# Fitting a nanobody to a HalOD1 domain protein

The starting design is a nanobody that lays its CDR2 along a strand of its target, a HalOD1 output domain-containing protein from Halomicrobium. Every structure and binding outcome here is computed, and none comes from an experiment.

Target sequence: MTDGHQSVASTVSPPDDPTLEYEREAEEPLVDAVVAAVGDATGTSVTDLQPLYSAVDPDALEALVESGGDVAIAFEYGSRRVVVDGERSVTVY

Starting nanobody: QVQLQESGGGLVQAGGSLRLSCAASGNTGSINFRGWYRQAPGKEREFVAGISGGMEIYADSVKGRFTISRDNAKNTVYLQMNSLKPEDTAVYYCAAHDRITERDYWGQGTQVTVSS

Modelled complex:
Amino acid sequence: MTDGHQSVASTVSPPDDPTLEYEREAEEPLVDAVVAAVGDATGTSVTDLQPLYSAVDPDALEALVESGGDVAIAFEYGSRRVVVDGERSVTVY
Amino acid sequence: QVQLQESGGGLVQAGGSLRLSCAASGNTGSINFRGWYRQAPGKEREFVAGISGGMEIYADSVKGRFTISRDNAKNTVYLQMNSLKPEDTAVYYCAAHDRITERDYWGQGTQVTVSS
């Protein structure tokens, strides 16, 4: 069994490599998708994550996505950078 | 009243970088949006990037190349523009929105020219 410390993997990841790319279901609320994506990326139960509203206004986030503009939205949540791009894509870095 | 002053525009080669600054002065306590718009010759003014309530918002045409940021101590918003293309050539305007008075404020604009 290899019992070596794996510290190199945690320090060599490029800053632009996503931990998780989450594709939102058509009827899934965006807030739920963001919380689920960060929970999956961090290995944290969604009930143990901070509430999304402590990081961003979730109604404002929903309104921007639903406006149909060609925009990407980035913010910090759960100590991760989250990018929402279009109606279906949530990426956690 | 809020006054916005852009700086940092200029001429740059394609693939290059430029950083725009927008210093705000006056009564800024109820500003809930700061952002950048641009207008190219013969085109309508278009949104580039904005910052509001912890969110950074980017037009698809600039995502991954431009980064908006702010320094609250200096009351200044920045637009870092990397990997510039000739189609980024425009007058760039900073803007702010006051959520209480519902007024919009605009800078005078700064020219960015990207040569191929």

Numbering runs sequentially along each chain, without an antibody scheme. Binder E56, Y58 and D60 make backbone hydrogen bonds with target A74, A72 and D70, respectively. Binder M55 rests in a hydrophobic patch formed by target V56, helix residues A60, L61 and L64, and strand residue I73, while binder I57 touches target L64, V71 and I73.

In the binder's framework, F47 meets target V71, and D60 lies close to the like charges of target D70 and D85. Salt bridges join binder E56 to target R81 and binder K63 to target D85.

Each round makes swaps in the reference, meaning the best binder so far.

## Round 1: M55→H/Y58→V

If the M55→H/Y58→V variant were made, would it lose grip on the target?

Result: Yes, its predicted grip loosens greatly, and no reliable pose emerges. Histidine brings a polar ring to the hydrophobic patch, while valine shrinks the side chain where the binder pairs with target A72. Either swap could be responsible, and neither is kept.

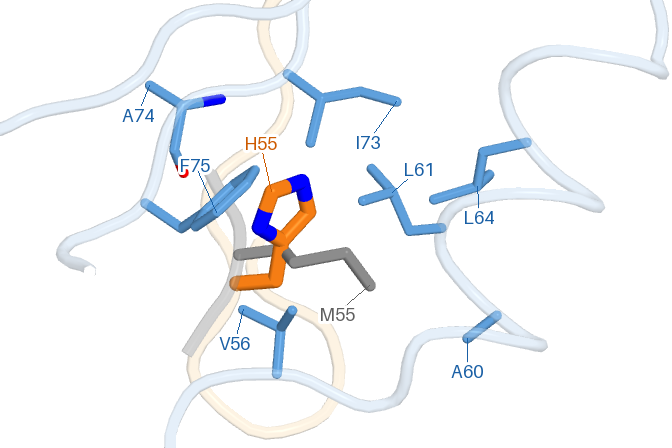
M55→H is overlaid on the earlier pose near target V56, L61 and I73, with the old side chain gray, the new one orange and target residues blue. Throughout, dashed lines are the polar contacts of just the one model drawn; the text follows the consensus of the predictions, so the two can differ.

## Round 2: M55→L

So if I introduce M55→L, does binding go down?

Result: Yes, predicted binding drops sharply, and the binder has no convincing placement. Leucine is hydrophobic like methionine, though shorter and branched, so the old contacts alone do not explain the loss in this sequence.

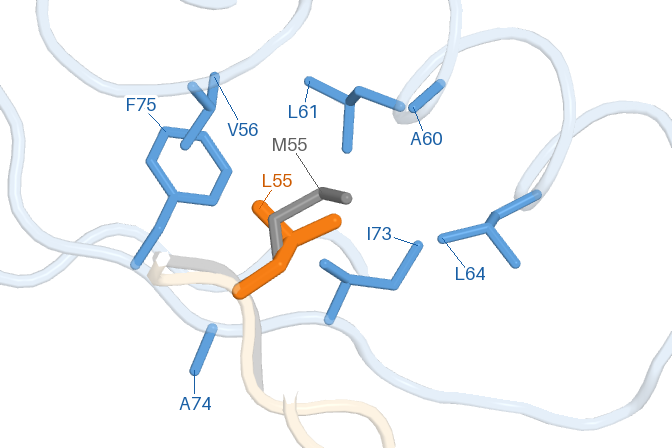
M55→L is overlaid on the earlier pose among target V56, A60, L61 and L64.

## Round 3: I57→P

If we make I57→P, do we lose affinity?

Result: Yes, computed affinity falls steeply, leaving no dependable pose. Binder I57 covers target L64, V71 and I73 from between two strand-pairing residues. Proline offers less reach and constrains the backbone, so it probably disturbs both packing and pairing.

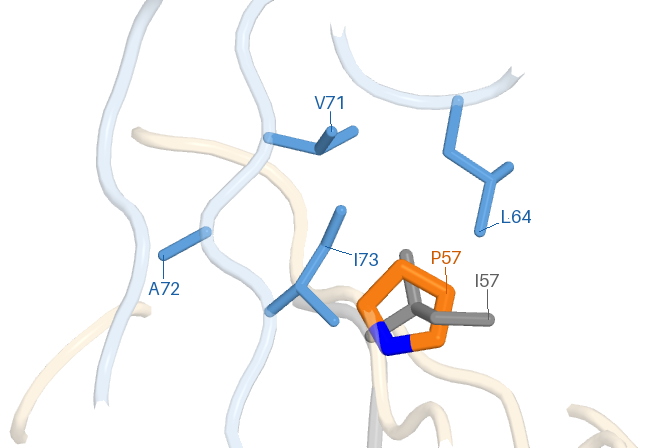
I57→P is overlaid on the earlier pose beside target L64, V71 and I73.

## Round 4: G54→N

Would the G54→N variant lose its grip?

Result: No, its modelled grip tightens, and it becomes the reference. Glycine only grazes target V56, A74 and F75. Asparagine makes a hydrogen bond to the backbone of target A55, which plausibly anchors CDR2 beside the hydrophobic patch.

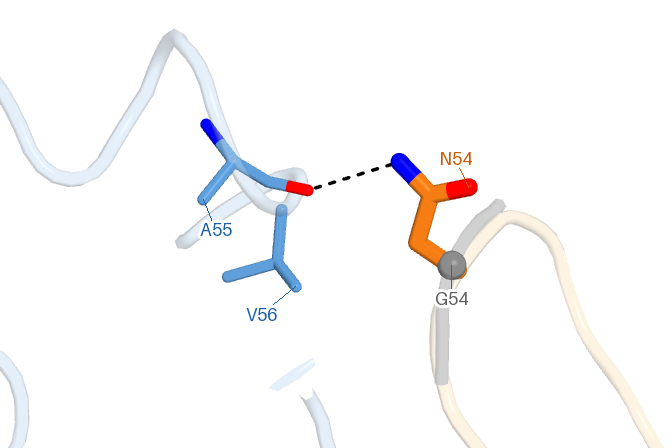
G54→N is shown with target A55 and V56.

## Round 5: N54→V/Y58→F

If I introduce N54→V/Y58→F, does binding go down?

Result: Yes, predicted binding drops a long way. Valine leans against target V56 but lacks the amide to bond with target A55. Phenylalanine keeps the backbone bond to target A72 while giving up tyrosine's hydroxyl. The lost A55 bond is a likely contributor, although the two swaps cannot be separated.

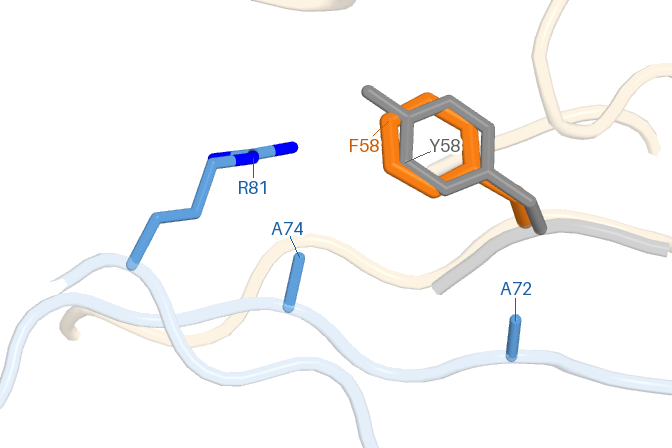
Y58→F is shown with target A72, A74 and R81.

## Round 6: N54→R/Y58→V

If we make N54→R/Y58→V, do we lose affinity?

Result: Yes, expected affinity falls heavily, and the pose becomes uncertain. A long, charged arginine replaces the compact amide that bonds to target A55, and valine removes the ring at binder position 58. Y58→V also features in round 1, but again with a partner, so its share is unknown.

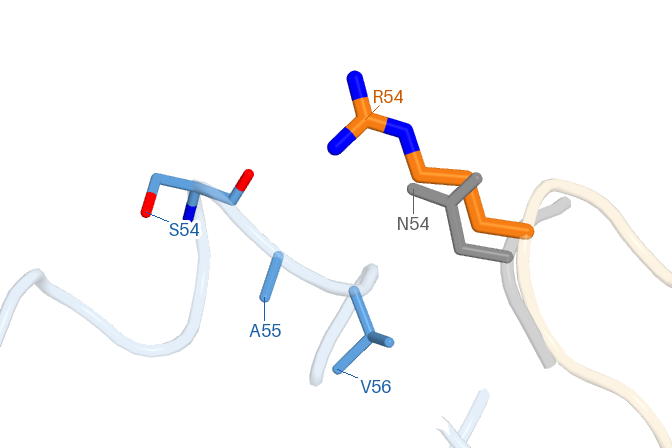
N54→R is overlaid on the earlier pose near target S54, A55 and V56.

## Round 7: N54→G/M55→A

If the N54→G/M55→A variant were made, would it lose grip?

Result: Yes, its computed grip is far looser, with no trustworthy pose. Glycine gives up the bond to target A55, and alanine is probably too short to fill the patch, where methionine in the reference also reaches target F75. Both losses may matter.

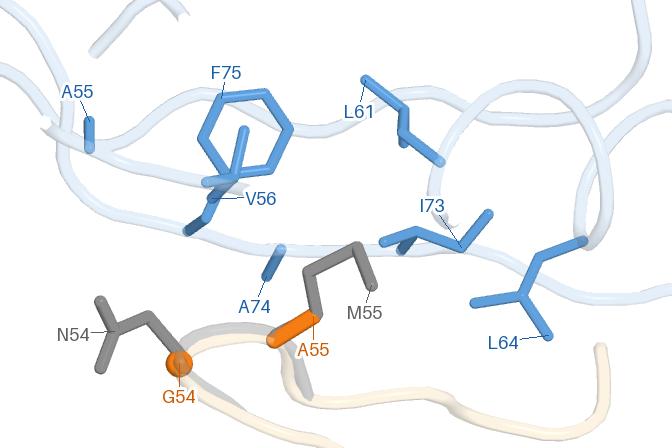
N54→G/M55→A is overlaid on the earlier pose near target A55, V56, L61 and F75.

## Round 8: M55→L/R99→E

So if I introduce M55→L/R99→E, does binding go down?

Result: No, predicted binding goes up, and both swaps enter the reference. Leucine nestles against target V56, A60, L61, I73 and F75, keeping methionine's partners except L64. Binder position 99, in CDR3, reverses its charge but has no lasting target contact before or after.

M55→L alone fares badly in round 2, so the surrounding sequence matters. Binder N54 may steady the loop enough to seat leucine, or E99 may act indirectly. The contacts do not settle which swap brings the gain.

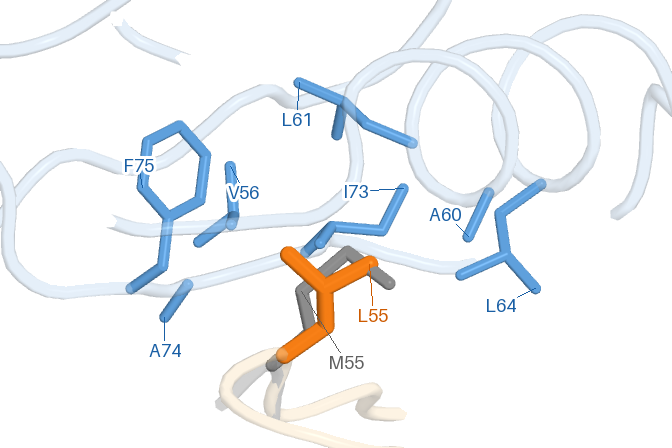
M55→L is shown among target V56, A60, L61, I73 and F75.

## Round 9: L55→R/E56→Q

Do we lose affinity if we make L55→R/E56→Q?

Result: Yes, modelled affinity plunges, and the binder cannot be placed reliably. Arginine would push a charge into the hydrophobic patch, while glutamine removes the charge that pairs with target R81. Each looks unfavorable, though this round cannot divide the cost.

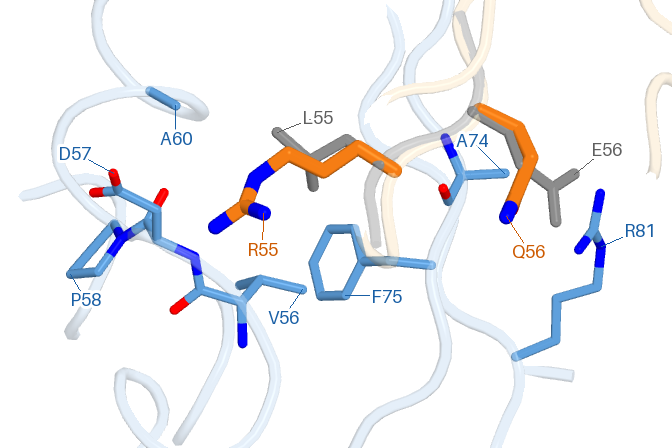
L55→R/E56→Q is overlaid on the earlier pose near target V56, A60, F75 and R81.

## Round 10: E56→Y/I57→L

Would the E56→Y/I57→L variant lose grip on the target?

Result: Yes, its predicted grip loosens severely, and no clear pose remains. Tyrosine cannot form the salt bridge to target R81, and leucine branches differently from isoleucine, which may spoil the fit against target L64 and V71. Either or both could account for the loss.

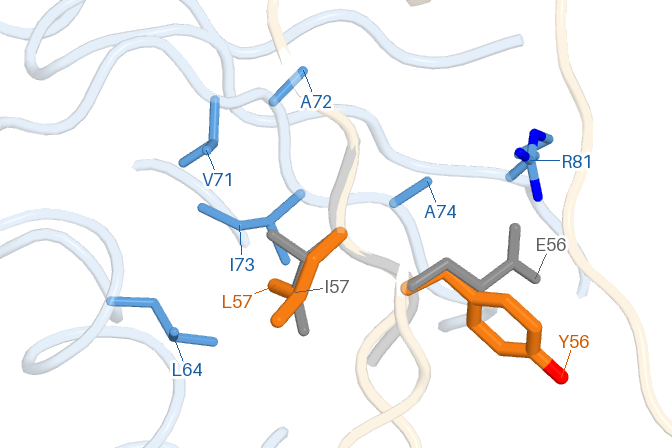
E56→Y/I57→L is overlaid on the earlier pose beside target L64, V71, A74 and R81.

## Round 11: S52→L

If I introduce S52→L, does binding go down?

Result: No, computed binding rises, and L52 joins the reference. Serine at this CDR2 position has no persistent target contact, whereas leucine just brushes A60 on the target helix. It may extend the hydrophobic cover at the patch's rim, but so light a touch is only a partial explanation.

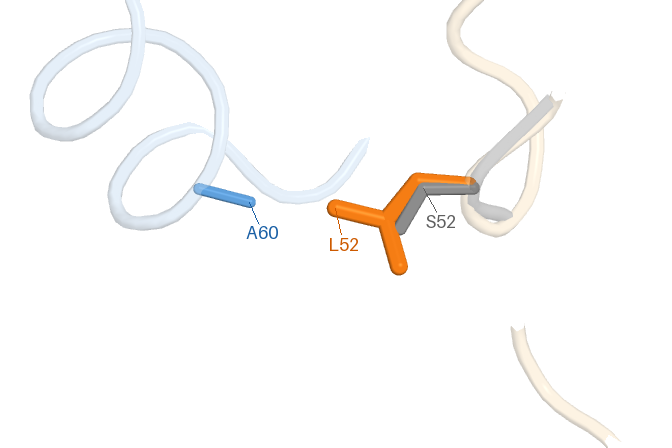
S52→L is shown with target A60.

## Round 12: E56→Q

If we make E56→Q, do we lose affinity?

Result: Yes, predicted affinity falls. Glutamine retains the backbone bond to target A74, but loses the packing against that residue and the salt bridge to target R81. Because the two side chains are nearly the same size, charge is the likely difference.

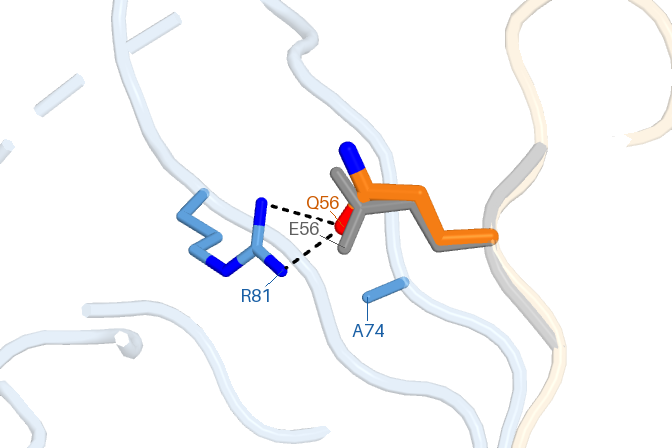
E56→Q is shown near target A74 and R81, with the old binder overlaid on the new pose.

## Round 13: L52→F/E56→F

If the L52→F/E56→F variant were made, would it lose grip?

Result: Yes, its modelled grip loosens. Binder F52 sits more fully against target A60, and binder F56 keeps both the backbone bond and the packing with target A74. The bridge to target R81 is gone, however. Read alongside round 12, this suggests that the added packing does not repay the lost charge pair, although the effect of F52 alone is unknown.

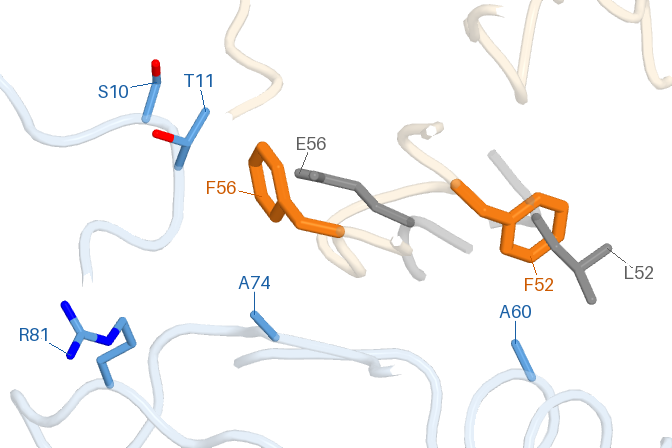
L52→F/E56→F is shown with target A60, A74 and R81.

## Round 14: L55→A

So if I introduce L55→A, does binding go down?

Result: Yes, expected binding drops sharply. Alanine only skims the patch that leucine fills, and the binder shifts. Binder L52 now presses on target D59 and A60, and binder I57 trades target L64 for A60. Meanwhile, binder N54 loses its bond to target A55, and binder E56 its packing against target A74. Bulk at binder position 55 seems to hold its neighbors in place.

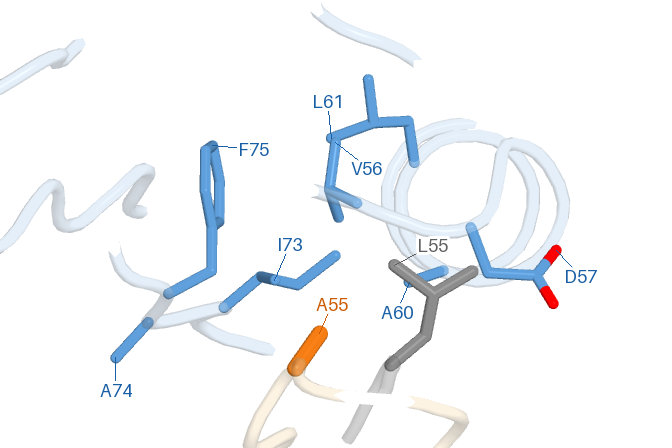
L55→A is shown among target V56, A60, I73 and F75.

## Round 15: L55→R

If we make L55→R, do we lose affinity?

Result: Yes, computed affinity falls steeply, with no credible pose. Binder E56 is intact here, unlike in round 9, so arginine alone is enough to cause the loss. The nonpolar side chains that surround leucine presumably offer nothing to offset burying a charge.

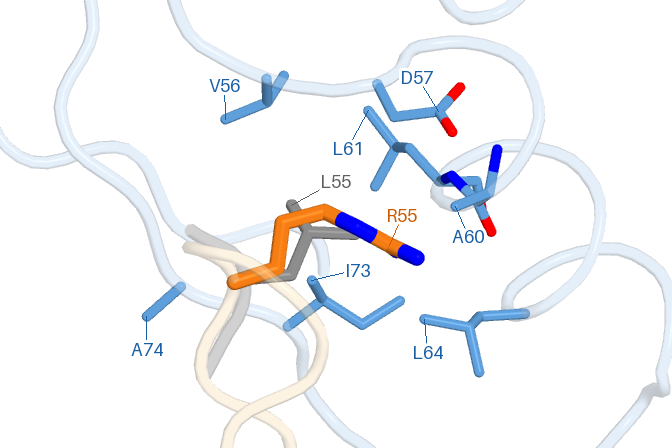
L55→R is overlaid on the earlier pose near target V56, A60, L61 and I73.

## Round 16: L55→I

Would the L55→I variant lose its grip?

Result: Yes, its predicted grip loosens. Isoleucine keeps target V56, A60 and L61 and picks up L64, but loses I73 and F75 on the strand. Branching closer to the backbone apparently stops it from spanning helix and strand as leucine does.

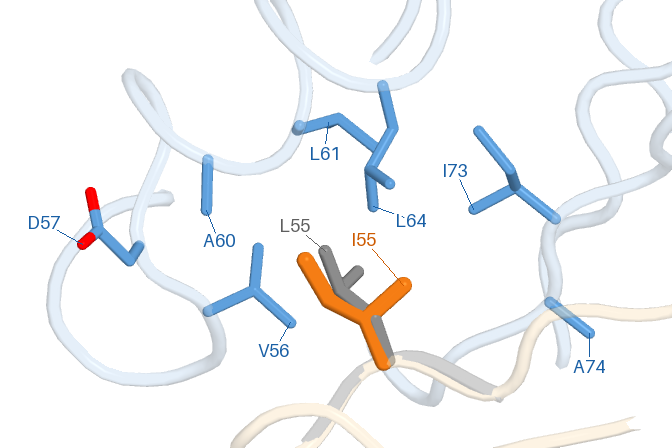
L55→I is shown near target V56, L61, L64 and I73, with the old binder overlaid on the new pose.

## What this target wants

The best design is the reference from round 11, carrying S52→L/G54→N/M55→L/R99→E. Its predicted binding is far better than that of the start, and its interface is modelled with confidence.

Final nanobody: QVQLQESGGGLVQAGGSLRLSCAASGNTGSINFRGWYRQAPGKEREFVAGILGNLEIYADSVKGRFTISRDNAKNTVYLQMNSLKPEDTAVYYCAAHDEITERDYWGQGTQVTVSS

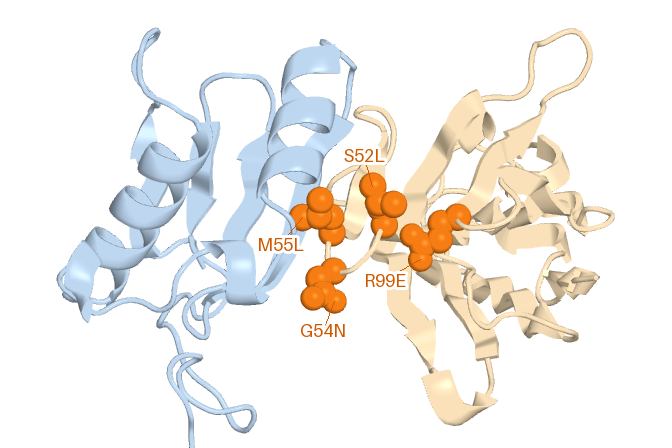
The final complex shows the target in pale blue and the binder in pale orange, with side chains that differ from the start as orange spheres.

The predictions favor a binder whose backbone at positions 56, 58 and 60 pairs with target A74, A72 and D70, supported by framework F47 against target V71 and K63 bridging to target D85. Binder position 55 needs a sizable hydrophobic side chain reaching both helix and strand, which leucine supplies in designs that also carry N54 and E99. Around it, the favored binder residues are asparagine at 54 to bond with target A55, glutamate at 56 to pair with target R81, isoleucine at 57 to cover target L64 and V71, and leucine at 52 near target A60.

The same predictions argue against a charged, tiny or β-branched side chain at binder position 55, a neutral one at 56, and proline at 57. Binder Y58 is safest left alone, although its replacements are tested only alongside other swaps.